# Nanobody mutations at the β-sheet surface of LSm5

An exposed β-sheet presents a mixed chemical problem. Charged side chains, nonpolar patches and backbone groups lie close together, and a binder must cover the nonpolar surface while replacing the hydrogen bonds that polar groups make with water. Here the surface belongs to the U6 snRNA-associated Sm-like protein LSm5 from Sporadotrichida, and the binder is a nanobody. All structures are computed, so every effect on binding is a prediction and not a measurement.

Target sequence: MAASAISQTIGVGHVLPLEVVDKCIGNKVWIMMQGTSEFYGTLRGFDDYLNIVLDEVREYQDSGNGGKRMLVNTLDSMLLNGSHVCMIIPGDAPPPKGENEK

Starting nanobody: QVQLAESGGGLVQPGGSLRLSCSASGGTDSLIMEGWYRQAPGKQRELVASIFNGESGTTNYADSVKGRFTISRDNVEKRVYLEMNNLKPEDTAVYYCNAIAYKNSYWGQGTQVTVSS

In silico complex, binder last:
């Protein structure tokens, strides 16, 4: 019944969001925050409230002029408040800028 | 200021077990997360496991150790443990305790774990 429906909703090529984040533990990620703040670092961990701890952090500001992001800070480690996290992107490559008008 | 000290390292056979301990002293009330890292000769230091200090107590593990290692914390004794089971030669490394408070990070001196027959 409900359990089989959960299995069916995973579908071909889909991965559950939390499982994807869990696979990033120890690896590089990009975290897009509300506003213009973007963070790049190694994912040390996250909790049930999606509070995120990053290591070797680079903080960027989105300049708003398409594809240009400015490095504004570097930190050994940082705690990001889950209530302000918009997007978590695995990998070293930064997300494309200006591609979406939404 | 936080000071960390590791213990429990040693030489163990493949398939064996070890329990590492990390004691924390100083301004430990501000700690957010504690964890274990390891560094094998010629490799970069890598995350092994971490545990949040808050009410969640959420643990995180690197894929290479899931199911074999368990991180835990004794809040009364201010100790973090790493229970290592089914040890393999590739687990051979210096293991470091780490703690984070806000924007500060603290490291122990490291304890050697050697898995060899």
């Amino acid at each position: 019944m409900a359990a089989s429906a959960i299995s069916q909703t995973i579908g071909v090529g889909h991965v559950l969001p939390l499982e994807v984040v869990d696979k990033c533990i120890g690896n590089k990620v990009w975290i897009m925050m509300q506003g213009t703040s973007e963070f790049y670092g190694t994912l040390r961990g996250f909790d049930d409230y999606l509070n995120i701890v990053l290591d070797e952090v680079r903080e960027y500001q989105d300049s708003g002029n398409g594809g240009k992001r400015m490095l504004v800070n570097t930190l050994d480690s940082m705690l990001l408040n889950g209530s302000h996290v918009c997007m978590i992107i695995p990998g070293d490559a930064p997300p494309p800028k200006g591609e979406n008008e939404k | 200021q936080v000071q960390l000290a590791e213990s429990g390292g040693g030489l163990v056979q493949p398939g064996g077990s070890l329990r590492l301990s990390c004691s924390a002293s100083g301004g430990t009330d501000s700690l957010i997360m504690e964890g274990w890292y390891r560094q094998a000769p010629g490799k970069q230091r890598e995350l092994v496991a971490s545990i949040f200090n808050g009410e969640s107590g959420t643990t995180n593990y690197a894929d290479s150790v899931k199911g074999r290692f368990t991180i835990s914390r004794d809040n009364v004794e201010k100790r973090v443990y790493l229970e290592m089971n089914n040890l393999k030669p590739e687990d051979t490394a210096v293991y470091y305790c780490n703690a984070i408070a806000y924007k500060n990070s603290y490291w122990g001196q490291g304890t050697q774990v050697t898995v060899s027959s």

Numbering is sequential along each chain and follows no antibody scheme. Each step is made on, and compared with, the reference, meaning the best design so far. The first reference is the starting nanobody, which has no reliable placement on the target.

## The CDR1 and CDR2 loops

Step 1 makes S30G in CDR1, where the serine has no assignable contacts. The ranking is essentially unchanged, and the mutation is not kept. Removing the side chain leaves the pose uncertain.

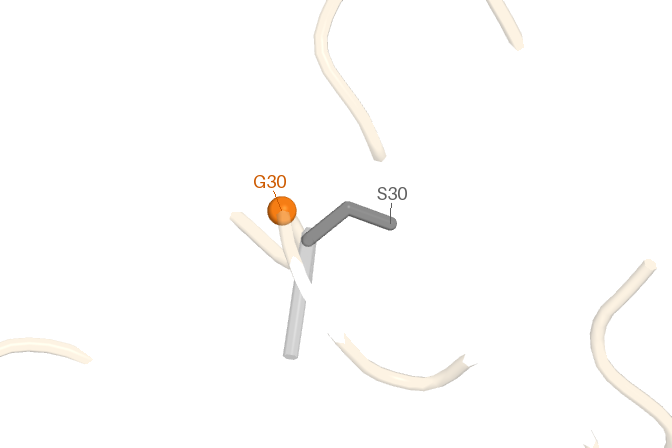
Close-up of S30G, with the old side chain gray and the new residue orange; target residues, blue in close-ups, are too distant to be drawn. These views use one predicted model apiece and draw its polar contacts as dashes; the text counts only contacts that most of the models share.

Step 2 combines F52G and E55Q in CDR2, removing a ring and a charge that have no defined partners. The variant ranks lower. It still lacks a dependable pose, so contacts cannot explain why.

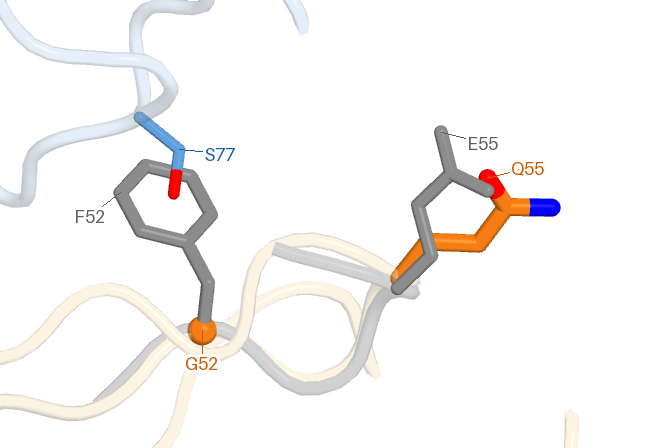
F52G and E55Q, with target S77.

Step 3 pairs I32L in CDR1 with F52L, exchanging two nonpolar residues of unknown contacts for leucine. The result is a predicted loss, again without a settled pose.

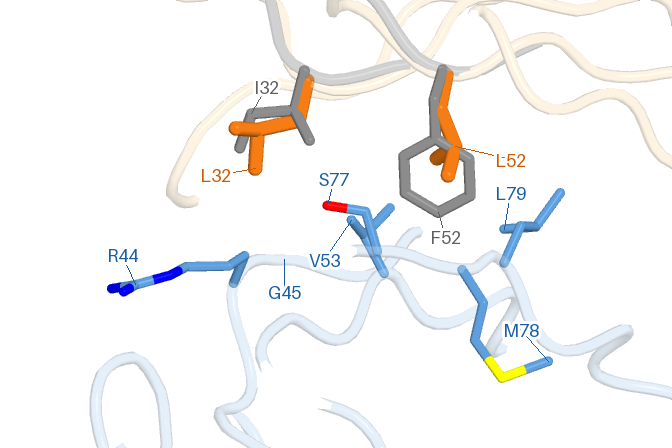
I32L and F52L, with target residues including R44, V53 and L79.

Step 4 combines F52L with I32M, a more flexible replacement for the same isoleucine. This design also ranks lower and remains unplaced. Steps 2 to 4 all remove the F52 ring, which suggests that it matters, although none isolates it.

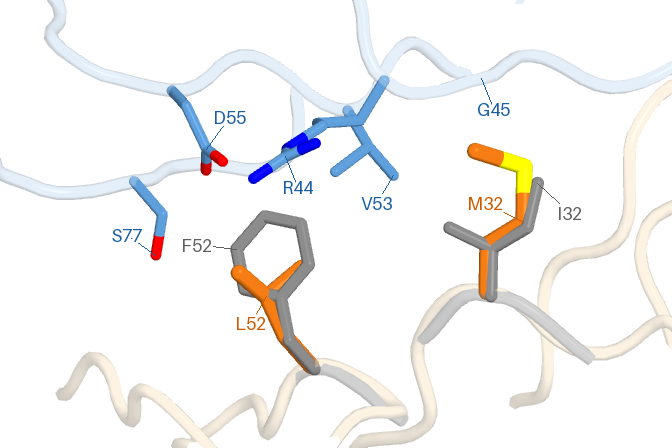
I32M and F52L, with target residues including R44, G45 and V53.

Step 5 introduces S50K, putting a long cationic side chain at a CDR2 position with no established partner. A predicted loss follows, with no reliable structure to account for it. The starting design remains the reference.

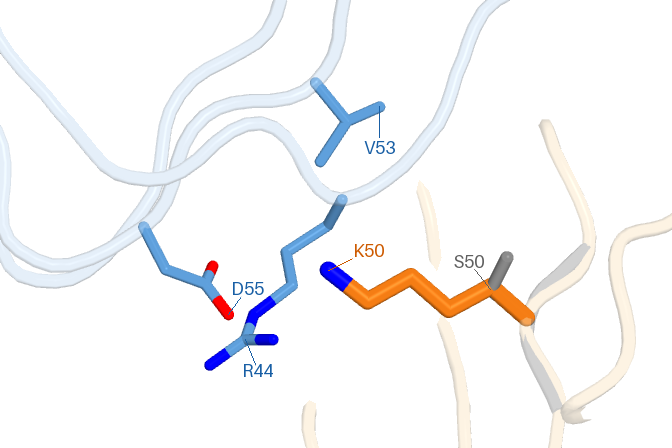
S50K, with target R44, V53 and D55.

## The surface around target R44 and V53

Step 6 changes all three loops of the unplaced nanobody: M33S in CDR1, T58K in CDR2, and A101E and N104K in CDR3. The modelled interface improves, and all four mutations enter the reference.

A defined pose now appears. Binder S33 lies against target R44 and hydrogen-bonds to it, binder K58 rests on target D47, and the backbones of binder E101 and K104 hydrogen-bond to target S77. Serine may leave room for the arginine that methionine denies, while lysine may suit the acidic D47. No single mutation can be credited.

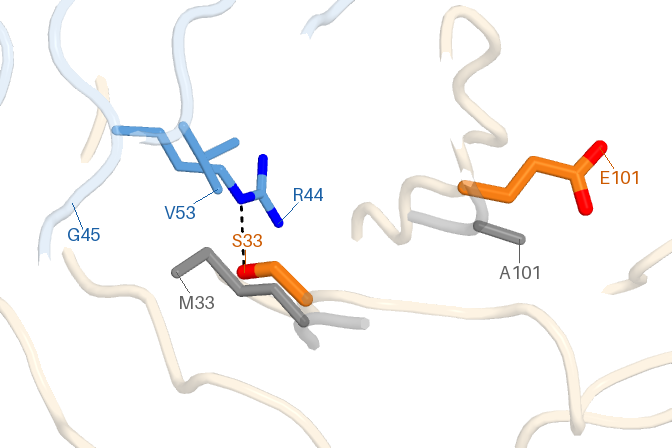
M33S and A101E, with target R44, G45 and V53.

Step 7 makes S33W and I100D. Binder S33 engages target R44, while I100 in CDR3 covers target R44, V53 and S77. The predicted loss is large, and the pose is no longer defined. Tryptophan may crowd the arginine, and aspartate may be costly to bury beside a valine, even with a positive charge nearby.

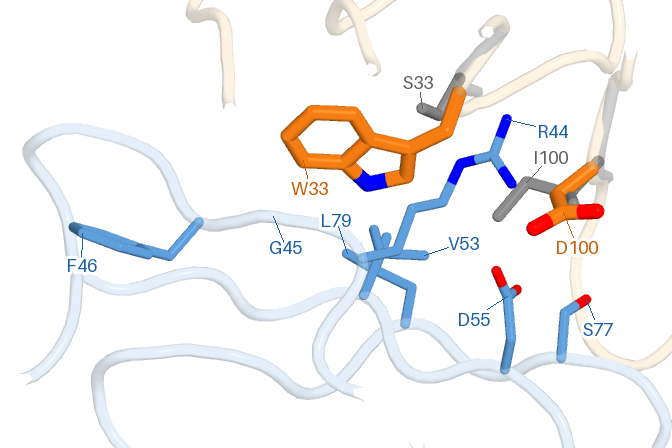
S33W and I100D, with target residues including R44, V53 and S77.

Step 8 combines F52I with N98Y in CDR3. The F52 ring sits on target G45, F46 and V53, and N98 hydrogen-bonds to target R44 through both backbone and side chain. The variant ranks far lower and cannot be placed reliably. Losing a flat ring could be responsible, as could replacing a compact amide with a bulky phenol.

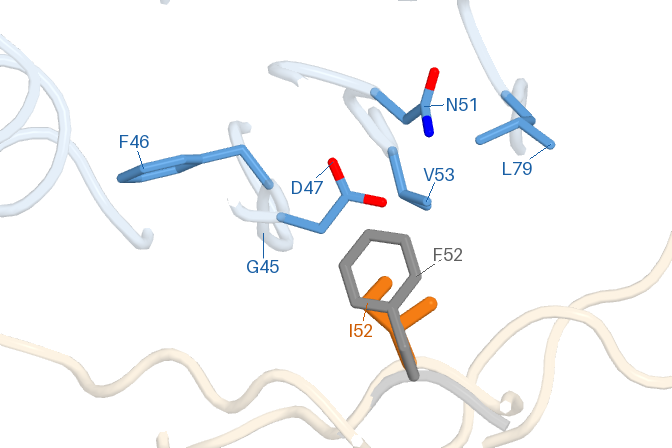
F52I, with target residues including G45, F46 and V53.

## CDR3 and the target strand from L75 to L79

Step 9 makes K103G alone, removing a CDR3 lysine that leans on target L75. This brings a predicted gain and is carried forward. G103 forms main-chain hydrogen bonds with the backbones of target D76 and S77, and its backbone also bonds to the S77 side chain. Glycine's conformational freedom probably lets the loop align with the strand, which appears to outweigh the lost packing.

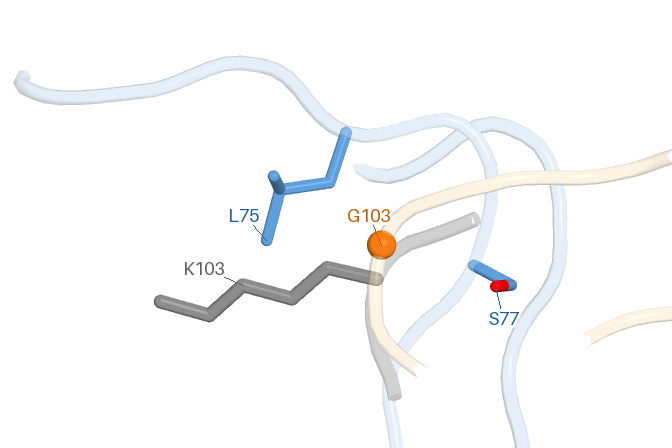
K103G, with target L75 and S77.

## The target strand from R44 to D47

Step 10 adds a hydroxyl through F52Y. In the current reference, the phenylalanine contacts target G45, F46, D47 and V53. The modelled interface deteriorates sharply. Tyrosine keeps the contacts with F46 and V53 but loses those with G45 and D47. The hydroxyl probably displaces a closely fitted ring, so aromatic character alone seems insufficient.

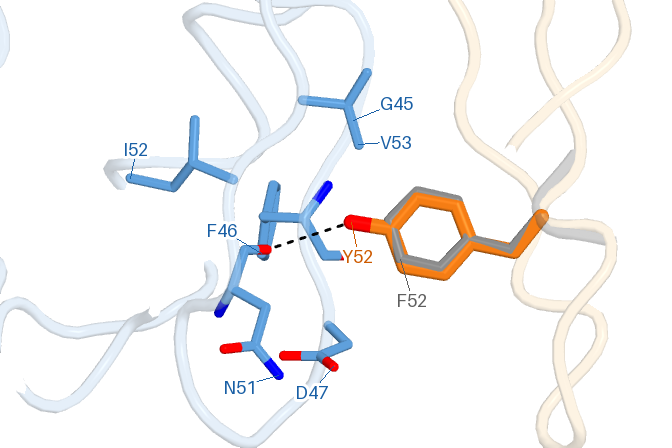
F52Y, with target residues including G45, F46, D47 and V53.

Step 11 enlarges two side chains with S50R and I100F. Binder S50 touches target R44 and hydrogen-bonds to its backbone, while I100 lies against target R44 and S77. The design ranks far lower, with no dependable pose. Either residue could overfill this region, and the new arginine may also repel R44.

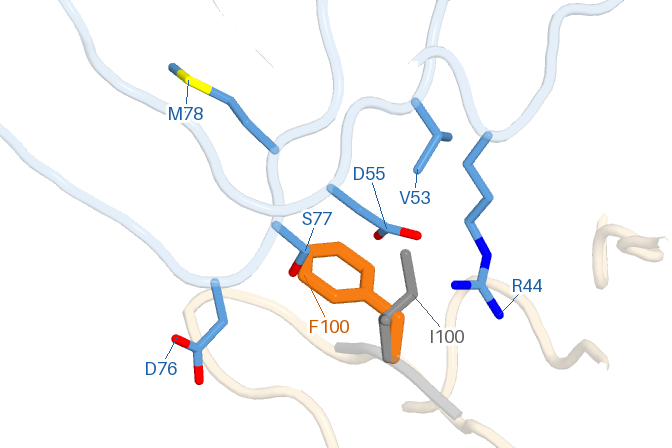
I100F, with target residues including R44, V53 and S77.

Step 12, S33N with S50I, replaces both serines that hydrogen-bond to target R44. A large predicted loss results, and the placement becomes uncertain. Isoleucine has no hydroxyl to offer the target backbone, and asparagine, though polar, may be too long to reproduce the serine's geometry.

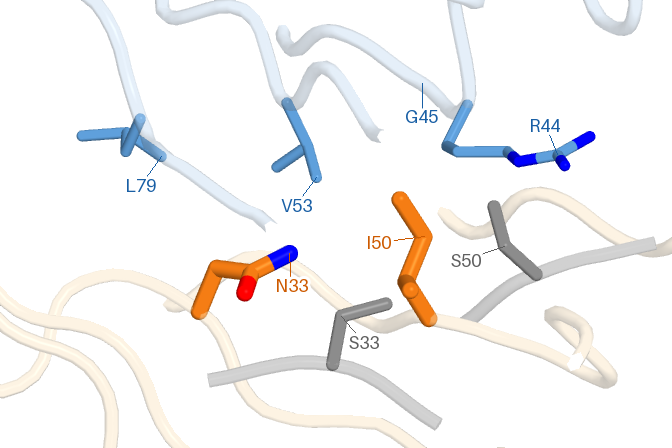
S33N and S50I, with target R44, G45, V53 and L79.

Step 13 pairs K58H with I100M. Binder K58 now hydrogen-bonds to the backbone of target F46, and I100 contacts target R44 and S77. The modelled interface deteriorates greatly, leaving no contacts that can be trusted. Histidine may lack the lysine's reach, or methionine may fit poorly beside R44.

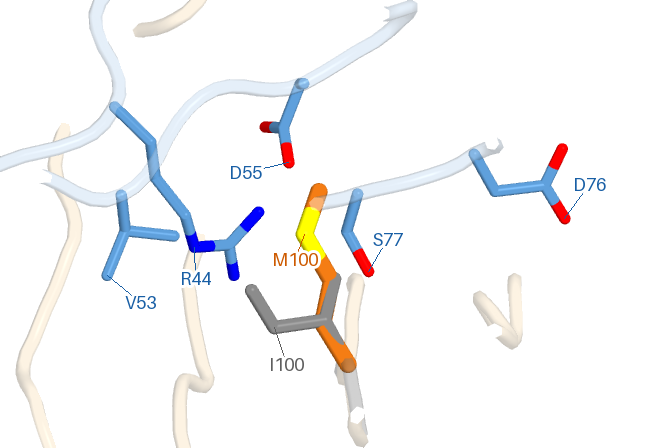
I100M, with target residues including R44, D55 and S77.

Step 14 introduces S33R and A99V. The serine bonds to target R44, which A99 in CDR3 only grazes. This variant ranks far lower and loses its defined pose. Placing one arginine against another is a plausible cause, although the branched valine could also disturb CDR3.

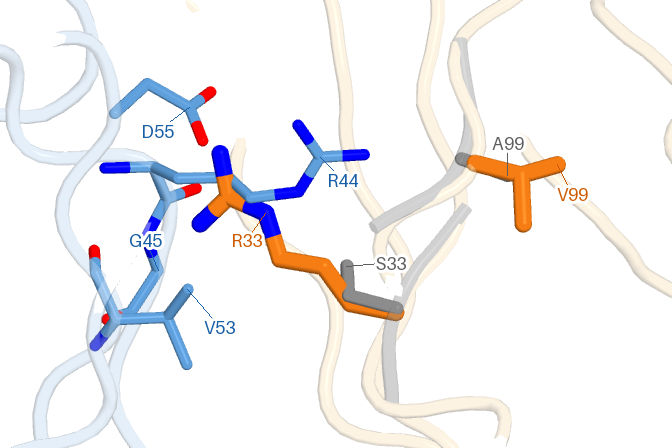
S33R and A99V, with target R44, G45, V53 and D55.

Step 15 makes S33Y and K58N, replacing the hydrogen-bond partners of target R44 and the target F46 backbone, respectively. The predicted loss is again large, with no settled placement. Tyrosine may be too bulky for the first site, and asparagine too short for the second.

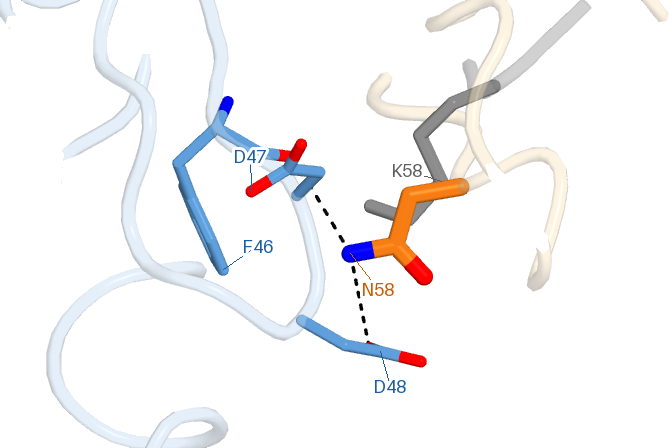
K58N, with target F46, D47 and D48.

## The rim and centre of the interface

Step 16 combines N53A in CDR2 with Y102D in CDR3. Binder N53 has no persistent target contact, and Y102 only brushes target S77. The design ranks higher and becomes the reference. Neither new residue contacts the target consistently, and the backbone hydrogen bonds from binder E101 and K104 to target S77 disappear. The contacts therefore do not explain the gain.

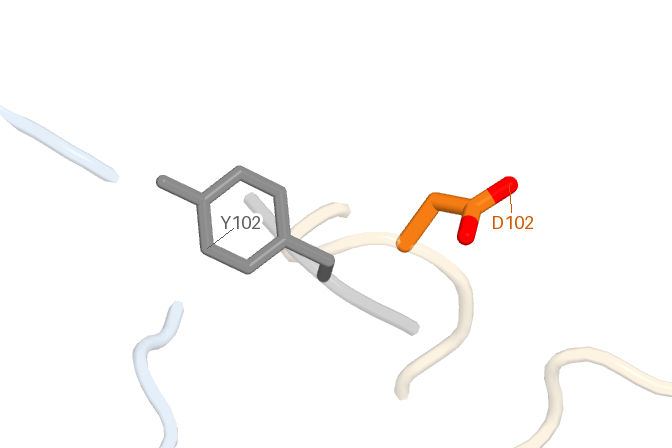
Y102D, with no target residue near enough to be drawn.

Step 17 pairs S33E with K58M, at positions that still bond to target R44 and the target F46 backbone. The modelled interface deteriorates severely, and no reliable pose remains. Glutamate complements arginine in charge but may not fit the space that serine occupies. Methionine also lacks the lysine's hydrogen-bonding amino group, so either mutation could be responsible.

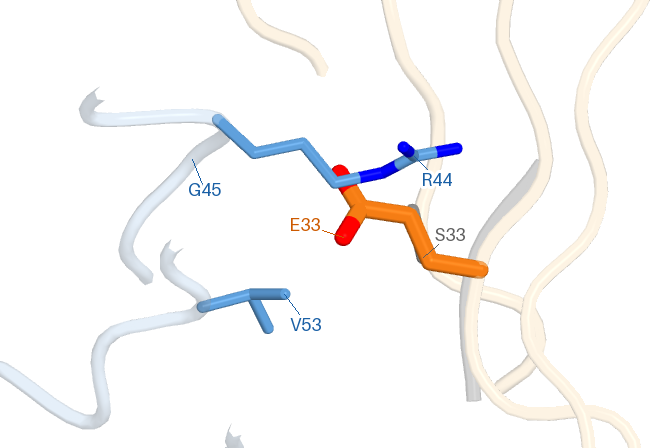
S33E, with target R44, G45 and V53.

Step 18 makes G54N in CDR2 and I100A in CDR3. The glycine has no lasting target contact, while the isoleucine rests on target R44 and S77. The outcome is a predicted gain, and both mutations are kept.

N54 finds no steady partner, and A100 only skims R44 and S77. Elsewhere, binder I32 gains contact with target V53, binder K58 settles on target D47, and the E101 backbone regains its bond to target S77, while binder S105 stops packing against target D76. A smaller residue at position 100 may let the surrounding loops seat more closely, but its effect cannot be separated from that of G54N.

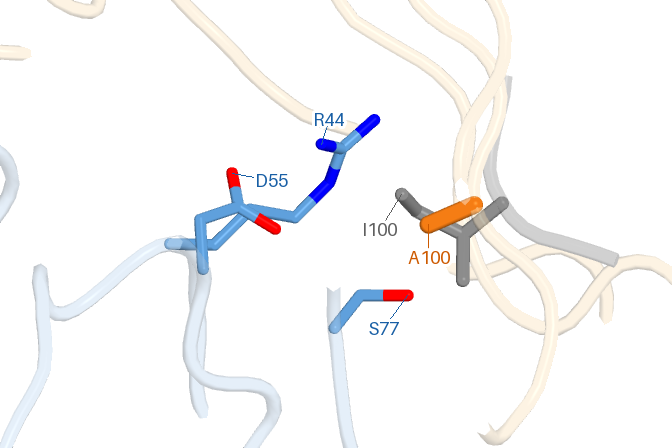
I100A, with target R44, D55 and S77.

## The assembled interface

The design from step 18 is the best overall. It ranks far higher than the start and has a confidently predicted interface. It carries M33S, N53A, G54N, T58K, I100A, A101E, Y102D, K103G and N104K.

Final nanobody: QVQLAESGGGLVQPGGSLRLSCSASGGTDSLISEGWYRQAPGKQRELVASIFANESGKTNYADSVKGRFTISRDNVEKRVYLEMNNLKPEDTAVYYCNAAEDGKSYWGQGTQVTVSS

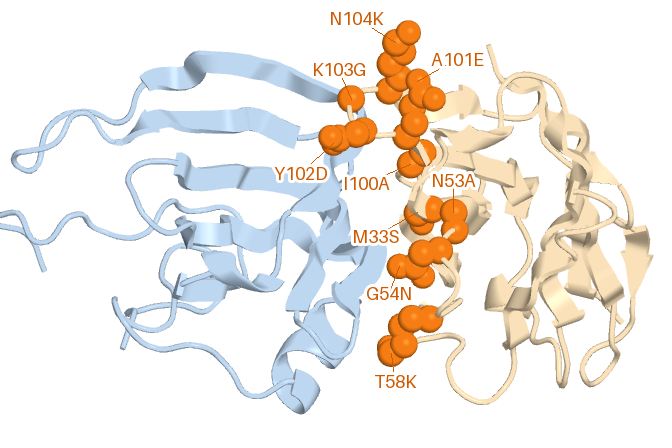
The final complex, with the target pale blue, the binder pale orange and side chains that differ from the start shown as orange spheres.

The predictions favor compact polar residues around target R44. Binder S33 and N98 hydrogen-bond to this arginine, and S50 bonds to its backbone. Beside them, the preferred packing comes from phenylalanine at binder position 52, over target G45, F46, D47 and V53, and from binder I32 on target V53 and L79. Lysine at binder position 58 and alanine at 100 suit this arrangement, although neither is tested alone.

Along target D76 to L79, the models favor a CDR3 that offers its backbone. Glycine at binder position 103 has the most direct support. Binder E101, K104 and S105 add main-chain hydrogen bonds, and D102 reaches the backbone of target L79 in the final model.

The framework also contributes, though no step tests it. Binder Y37 hydrogen-bonds to target D55, binder N60 bonds to the target F46 backbone, and binder L47 covers target G26 and R44. Binder R45 and K66 form salt bridges with target E56 and D22, respectively, while binder D63 lies close to the like charge of D22.

The predictions disfavor tyrosine at binder position 52 and, mostly on the evidence of paired mutations, larger residues at 33 and 50, even when their charge complements the target. They favor a binder that leaves room for R44, meets it with short hydrogen-bonding side chains, and lays CDR3 closely against the neighbouring strand.